# Antibody substitutions at the N-terminal surface of BetI

The antibody Fv in this study covered a largely helical surface near the N-terminus of BetI, an HTH-type transcriptional regulator. This surface offered hydrophobic patches of isoleucine and tyrosine, a mixture of charged side chains, and a short polar loop. All structures and outcomes here came from computational prediction, and real binding may differ.

BetI sequence: MGRKNIKLIRKQELIQASITAIYRHGFADLTVNQIAQDAETSTGSIHYYFGGKEALLEATMRHLLSRLHDAAVSRLSGLSQPTERLEAVVLANFDETFMSIETCRVWTQFWAYAPYHQGLSRLQKLNKARVRSNLAAELKQLFPEQSVNAMVGAVQAFMDGVWVQAAQSQHEPDLVHIQERAREFLAHSLSLRAITAE

Starting Fv: VH: DVQLQESGPSLVKPSQTLSLTCSVTGDSVSSKAWSWIRKFPGNRLEYMGYVSPSGIIFYNPSLKSRISITRDTSKNQYYLDLNSVTTEDTATYYCANRAGAYWGQGTLVTVSA VL: DIVLTQSPATLSVTPGNSVSLSCRASQSVFEDLHWYQQKSHESPRLLIKFASKLVSGIPSRFSGSGSGTDFTLSINSVETEDFGMYFCQQSFDVLRTFGGGTKLEIK

This is the structural model for those sequences.
Amino acid sequence: MGRKNIKLIRKQELIQASITAIYRHGFADLTVNQIAQDAETSTGSIHYYFGGKEALLEATMRHLLSRLHDAAVSRLSGLSQPTERLEAVVLANFDETFMSIETCRVWTQFWAYAPYHQGLSRLQKLNKARVRSNLAAELKQLFPEQSVNAMVGAVQAFMDGVWVQAAQSQHEPDLVHIQERAREFLAHSLSLRAITAE
Amino acid sequence: DVQLQESGPSLVKPSQTLSLTCSVTGDSVSSKAWSWIRKFPGNRLEYMGYVSPSGIIFYNPSLKSRISITRDTSKNQYYLDLNSVTTEDTATYYCANRAGAYWGQGTLVTVSA
Amino acid sequence: DIVLTQSPATLSVTPGNSVSLSCRASQSVFEDLHWYQQKSHESPRLLIKFASKLVSGIPSRFSGSGSGTDFTLSINSVETEDFGMYFCQQSFDVLRTFGGGTKLEIK
């Protein structure tokens, strides 16, 4: 293992410690000392590898975005039909490799605080734009053009609502149940398209 | 109280695999980072590697691909495998948590034909 | 690799006197430097973590100081149970390394 790989392992450990620290202590009271304590390192190590708390939190949010992207790519693999691809994009948000009580609570705190922190705000805007683009790419093939923006908004609101409710629970999310509800939501949306197209 | 105990052979032949077990009591093997450390004749200590609670693994590059660290939550144990040993691998082997608060008693392993 | 150089290699002291043991790192390890004691036929025992934090249960005659590259372990009024090997260890790098040790022996 070369020096580059050793440095990457250390960065990964600090990102994991940030996720744990946000989950345990909440974002509002989070300090560099708490992150360092969970990572079994000094605050100097955090400044060395990332430059400070804000940069580490940005790297943490970017890491979570990368996990969501990987889930989406995996679920889209081999699918060509718009209905199937739409389902894959939505279910990526509820993928077992991404969604947990920990990520639900961490992610929703980033949503709440992002407007007040320039770097996190930029990442949140990029995420929303990426999700919107992925949804629109399939919805354009399934709905009239004038309905696509409204449908993107409805699907985004549904996904965000599920995450907020899961973050407020005391238990791990029931991913089978959540995925079933997501499929039902999409099926009902497509049924309404057929009715109005007459 | 957390306690660690190493077990395994005290004698291994060159080219074979050295396999050690660390039994953990008083805590879950999945709740802490766990490491293997060895002490050579002449009092030189070498950090061999560790596994984190989240499953991040580190191996000392000097051991290249010879080392493997794994864990079994059902038995509350973690393991060291060191392949293709030579007489230079003769040492006292310790299991410990990564923070260094808890250590096993150590087990001397001699590599000899 | 971060090399830790301990000095002296051997330190002879009469019980009741105070001593200081040195550890120098080949590059900054910030405060990520820890001190261990190892007596004959025993496992290492953590004394000081993060340069200066005394571990619970360790006598207050032990103290640590330093940051960056230069670190010191101090023992005020050495007792007969304190004789043995002392090692420093850094955890700044993922590849943790130990110093070569200082043997504390009776004069």

Residues are numbered sequentially along each chain, and antibody residues are marked VH or VL. In the starting model, CDR-H2 lay against target I6, I9, Q12 and E13, while CDR-H3 reached target E13 and E40. CDR-L1 and CDR-L2 covered the target's E40–S42 loop, and CDR-L3 spanned target I6, I9, R10, S45 and Y48. Each mutant was built on, and compared with, the best design so far.

## VH P53K/S54H

This pair of CDR-H2 substitutions improved predicted binding. VH P53 had made no lasting contact, and VH S54 had only grazed target Q16. The lysine formed a salt bridge with target D38, although it also approached the like-charged target R24. The histidine packed against target Q16 and hydrogen-bonded to target T20 and D38.

Longer polar side chains apparently reached partners that the originals could not, though their separate contributions were unknown. Both were carried forward.

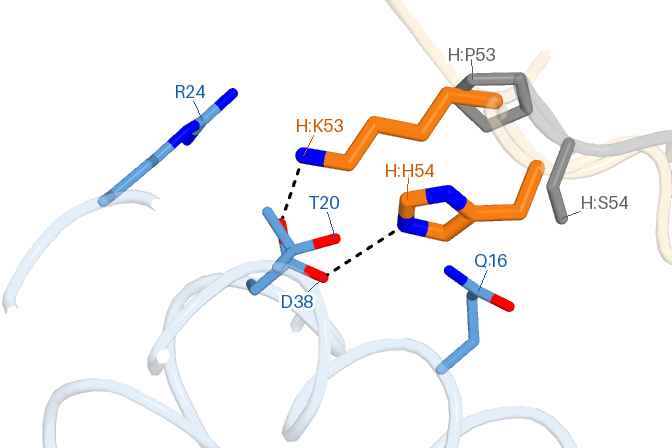
VH P53K/S54H beside target Q16, T20, R24 and D38, with old side chains in gray, new ones in orange and target residues in blue. Each close-up shows one of several predicted models, with close polar atoms joined by dashes; the text counts only contacts that most of the models share.

## VH R98K with VL E31R/L95P

Predicted binding fell sharply. In CDR-H3, VH R98 had formed salt bridges with target E13 and E40. Lysine, lacking arginine's broad guanidinium group, kept only the E13 bridge and lay near the positive target R10.

VL position 31 remained marginal and position 95 still had no steady contact, yet VL S91 lost its backbone hydrogen bond to target R10 and VL V94 left target I9. The proline may have reshaped CDR-L3. The mutant was discarded.

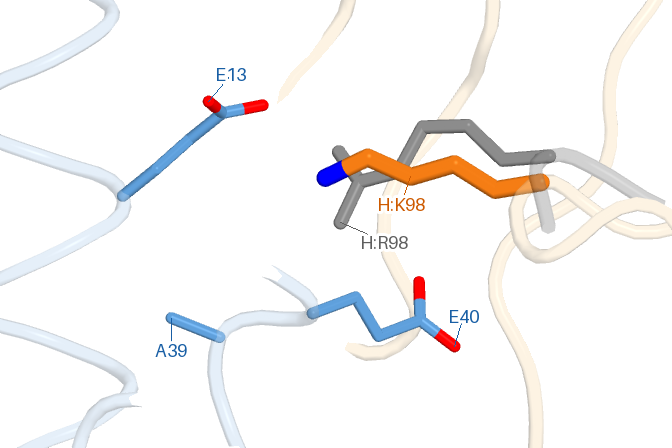
VH R98K shown with target E13, A39 and E40.

## VL S91E/V94I

This mutant was expected to be a much weaker binder. In CDR-L3, the backbone of VL S91 had hydrogen-bonded to target R10, and VL V94 had packed against target I6, I9 and R10. The mutant could not be placed reliably on BetI, so its contacts were unknown. Both substitutions added bulk, suggesting crowding, and glutamate also brought charge close to target E40. Neither was kept.

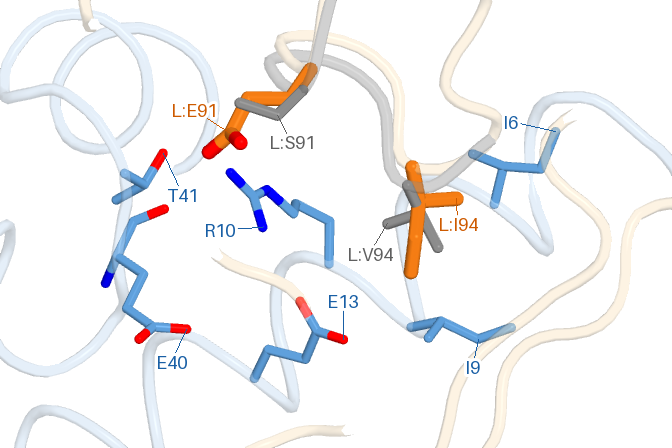
VL S91E/V94I with target I6, I9, R10, E13, E40 and T41.

## VL S91R/F92D/V94L

Predicted binding was greatly reduced, and no dependable binding geometry emerged. Arginine put a long positive side chain at a position that had contacted target R10. Aspartate removed the VL F92 ring that had rested on target S45 and Y48, and leucine enlarged VL position 94. Any of these could have disturbed CDR-L3, and all were dropped.

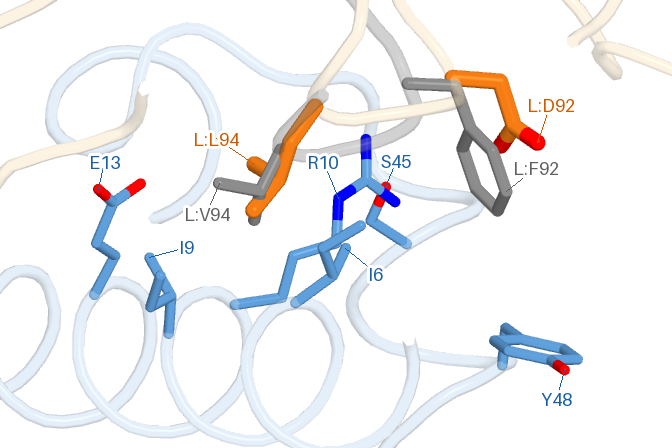
VL F92D/V94L with target I6, I9, R10, E13, S45 and Y48.

## VH H54I with VL D93L

The model predicted a far weaker binder. Isoleucine still packed against target Q16 but could not reproduce the hydrogen bonds from VH H54 to target T20 and D38. In CDR-L3, VL D93 had formed a salt bridge with target R3, whereas leucine merely brushed target Y49.

VH I56 also lost contact with target E13, and VL F92 lost its backbone bond to target R10. Hydrophobic groups seemed poor replacements for these polar ones, and the mutant was set aside.

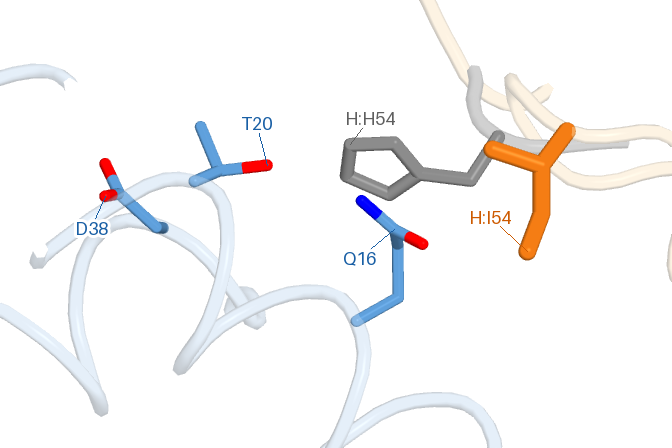
VH H54I beside target Q16, T20 and D38.

## VH Y50V with VL F92L

Predicted binding was reduced. VH Y50 in CDR-H2 had both packed against and hydrogen-bonded to target E13, and the short, nonpolar valine did neither. Leucine at VL position 92 preserved the earlier contacts and added a backbone bond to target Y49, although VL V94 slipped off target R10. Losing the tyrosine was the likelier cause, but it was not tested alone. Neither substitution was retained.

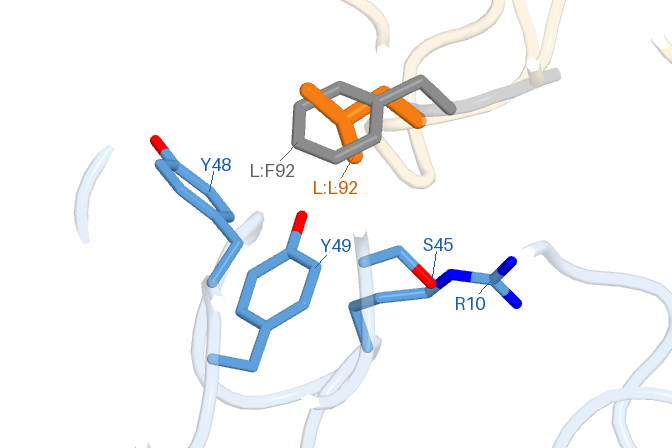
VL F92L with target R10, S45, Y48 and Y49.

## VH K53P/H54S/A99L

This combination was expected to bind more weakly. Restoring the starting CDR-H2 residues removed the salt bridge to target D38 and the hydrogen bonds to target T20 and D38, leaving serine against target Q16. In CDR-H3, leucine scarcely reached target E40, like the alanine before it. The result supported the value of VH K53 and H54 as a pair, and the best design so far stood.

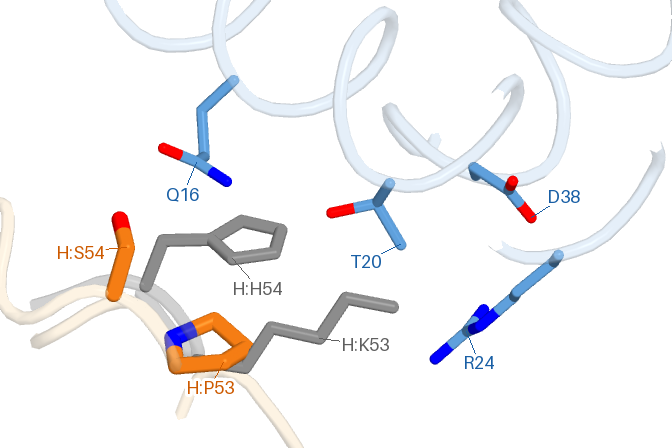
VH K53P/H54S with target Q16, T20, R24 and D38.

## VH H54Y/I56L

These substitutions reduced predicted binding. Tyrosine maintained the packing on target Q16 and the hydrogen bond to target T20, but lost the bond to target D38. Leucine covered target Q12 and E13 as isoleucine had. The smaller histidine ring may have fitted this polar site better, though a subtle cost from leucine remained possible. Both were left behind.

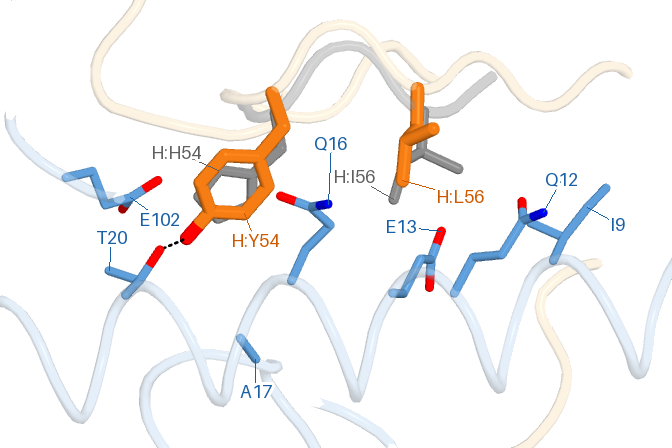
VH H54Y/I56L with target I9, Q12, E13, Q16, A17, T20 and E102.

## VH F58I with VL D32H/V94R

A large loss of binding was predicted, with the Fv's position on BetI left uncertain. VL D32 in CDR-L1 had packed against and hydrogen-bonded to target T41 and S42, including the S42 backbone, an arrangement that histidine might not reproduce. Arginine at VL position 94 introduced bulk and charge where valine had met target I6, I9 and R10. VH F58 had only lightly touched those isoleucines, making its replacement a less obvious cause. The mutant was discarded.

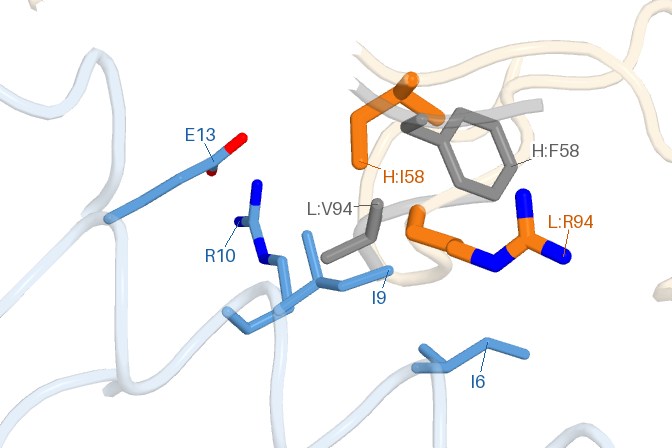
VH F58I and VL V94R with target I6, I9, R10 and E13.

## VL D32Y/S91D

Here too, predicted binding was much reduced and the modelled complex was unreliable. Tyrosine replaced the compact carboxylate that had engaged the target loop, while aspartate added charge at VL position 91, near target E40. Crowding or repulsion was plausible, but neither could be established. The best design so far was unchanged.

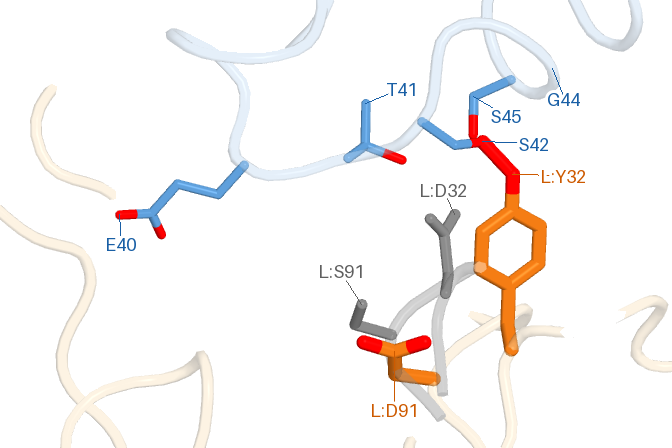
VL D32Y/S91D with target E40, T41, S42, G44 and S45.

## VH R98T with VL S91G/D93E

Predicted binding was essentially unchanged. Threonine gave up the salt bridges from VH R98 to target E13 and E40, and VL D32 lost some of its contact with target S42. Glycine, however, preserved the backbone bond to target R10, which needed no side chain. The longer VL E93 kept the salt bridge to target R3 and also packed against target I6.

VL L95 reached target I6 as well, and VL D1 paired with target R3. These gains may have offset the losses. The mutant was not carried forward.

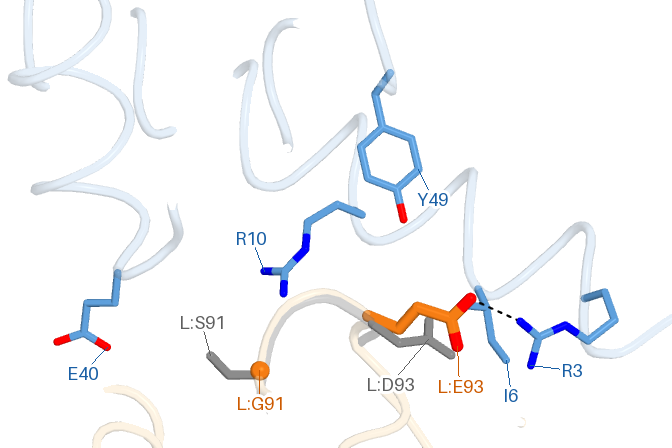
VL S91G/D93E with target R3, I6, R10, E40 and Y49.

## VL V94A/L95N

This mutant was expected to be a stronger binder. Alanine kept the packing on target I9 and R10 but released target I6, which VL D93 now contacted. Asparagine lightly touched target I6, where leucine had made no steady contact. VL R96 no longer lay close to the like-charged target R10, although VH R98 now did.

The contacts alone did not clearly explain the gain, but smaller side chains may have let CDR-L3 settle more comfortably. This became the best design so far.

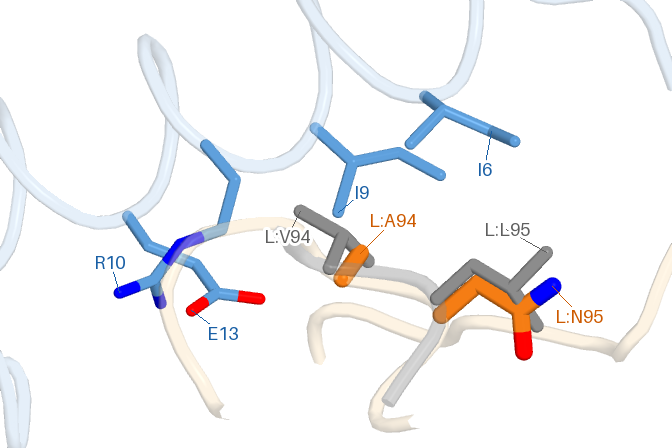
VL V94A/L95N with target I6, I9, R10 and E13.

## VH F58A with VL S91G/D93E

Predicted binding improved. Alanine at VH position 58 retained contact with target I9 while giving up target I6. VL S91 had by now been only grazing target R10 and E40, and glycine restored the backbone hydrogen bond to R10. VL E93 packed against target I6 as aspartate had, and VL N95 joined it, although VL R96 returned to the vicinity of target R10.

Reduced bulk may have allowed a closer fit, but no single substitution could be credited. All three were carried forward.

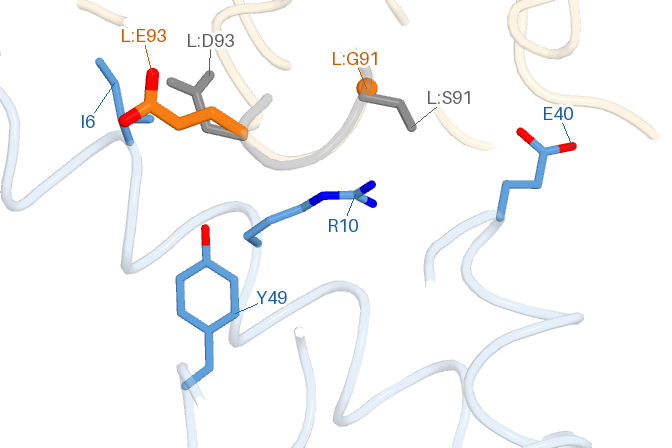
VL S91G/D93E with target I6, R10, E40 and Y49.

## VH Y50R with VL F92Q/R96E

A much weaker binder was predicted. VH R50 formed a salt bridge with target E13 but sat near target R10, and VH R98 lost its own bridge to E13. Glutamine hydrogen-bonded to target R10, S45 and Y49 but lacked the packing of VL F92 against target S45, Y48 and Y49. VL E96 removed a like-charge encounter without gaining a steady partner.

Although VL D32 gained a salt bridge to target R10, VH K53 lost its bridge to target D38 and VH H54 its bond to target T20. New polar contacts apparently could not compensate for the lost aromatic packing and CDR-H2 bonds. The mutant was discarded.

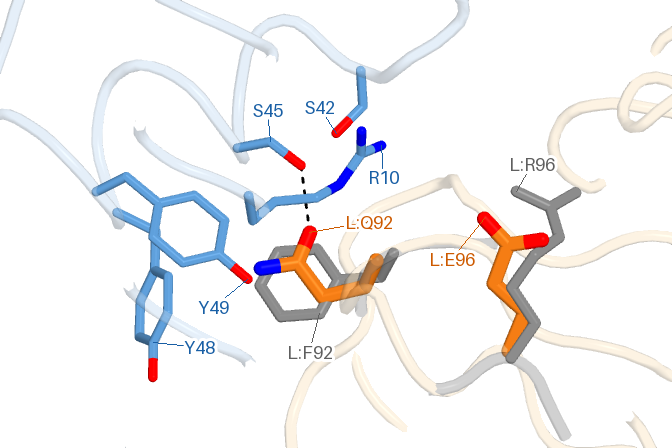
VL F92Q/R96E with target R10, S42, S45, Y48 and Y49.

## The resulting design

The best design overall combined VH P53K/S54H/F58A with VL S91G/D93E/V94A/L95N. It had a confidently modelled interface and was expected to be a much stronger binder than the starting Fv.

Final Fv: VH: DVQLQESGPSLVKPSQTLSLTCSVTGDSVSSKAWSWIRKFPGNRLEYMGYVSKHGIIAYNPSLKSRISITRDTSKNQYYLDLNSVTTEDTATYYCANRAGAYWGQGTLVTVSA VL: DIVLTQSPATLSVTPGNSVSLSCRASQSVFEDLHWYQQKSHESPRLLIKFASKLVSGIPSRFSGSGSGTDFTLSINSVETEDFGMYFCQQGFEANRTFGGGTKLEIK

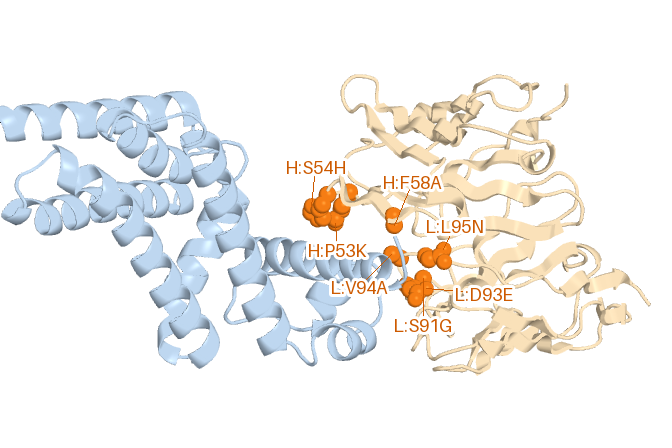
The final complex, with BetI in pale blue, the Fv in pale orange and side chains that differ from the start as orange spheres.

## What the predictions favored

In VH, the predictions favored Y50 against target E13, K53 paired with target D38, H54 against target Q16 and T20, and a hydrophobic I56 over target Q12 and E13. VH R98 bridged target E13 and E40, although one mutant lacking it held level.

In VL, they favored a compact, hydrogen-bonding D32 at target T41 and S42, with aromatic F30, F50 and F92 covering the target loop and the surface around target Y48. Small residues at VH 58, VL 91 and VL 94 accompanied better predicted binding around target I9 and R10, with VL E93 and N95 against target I6.

The changes to avoid were charge at VL 91, added bulk at VL 32 or 94, loss of the polar reach of VH 53 and 54, and removal of the rings at VH 50 and VL 92. Because every mutant combined substitutions, these preferences remained inferences about each position.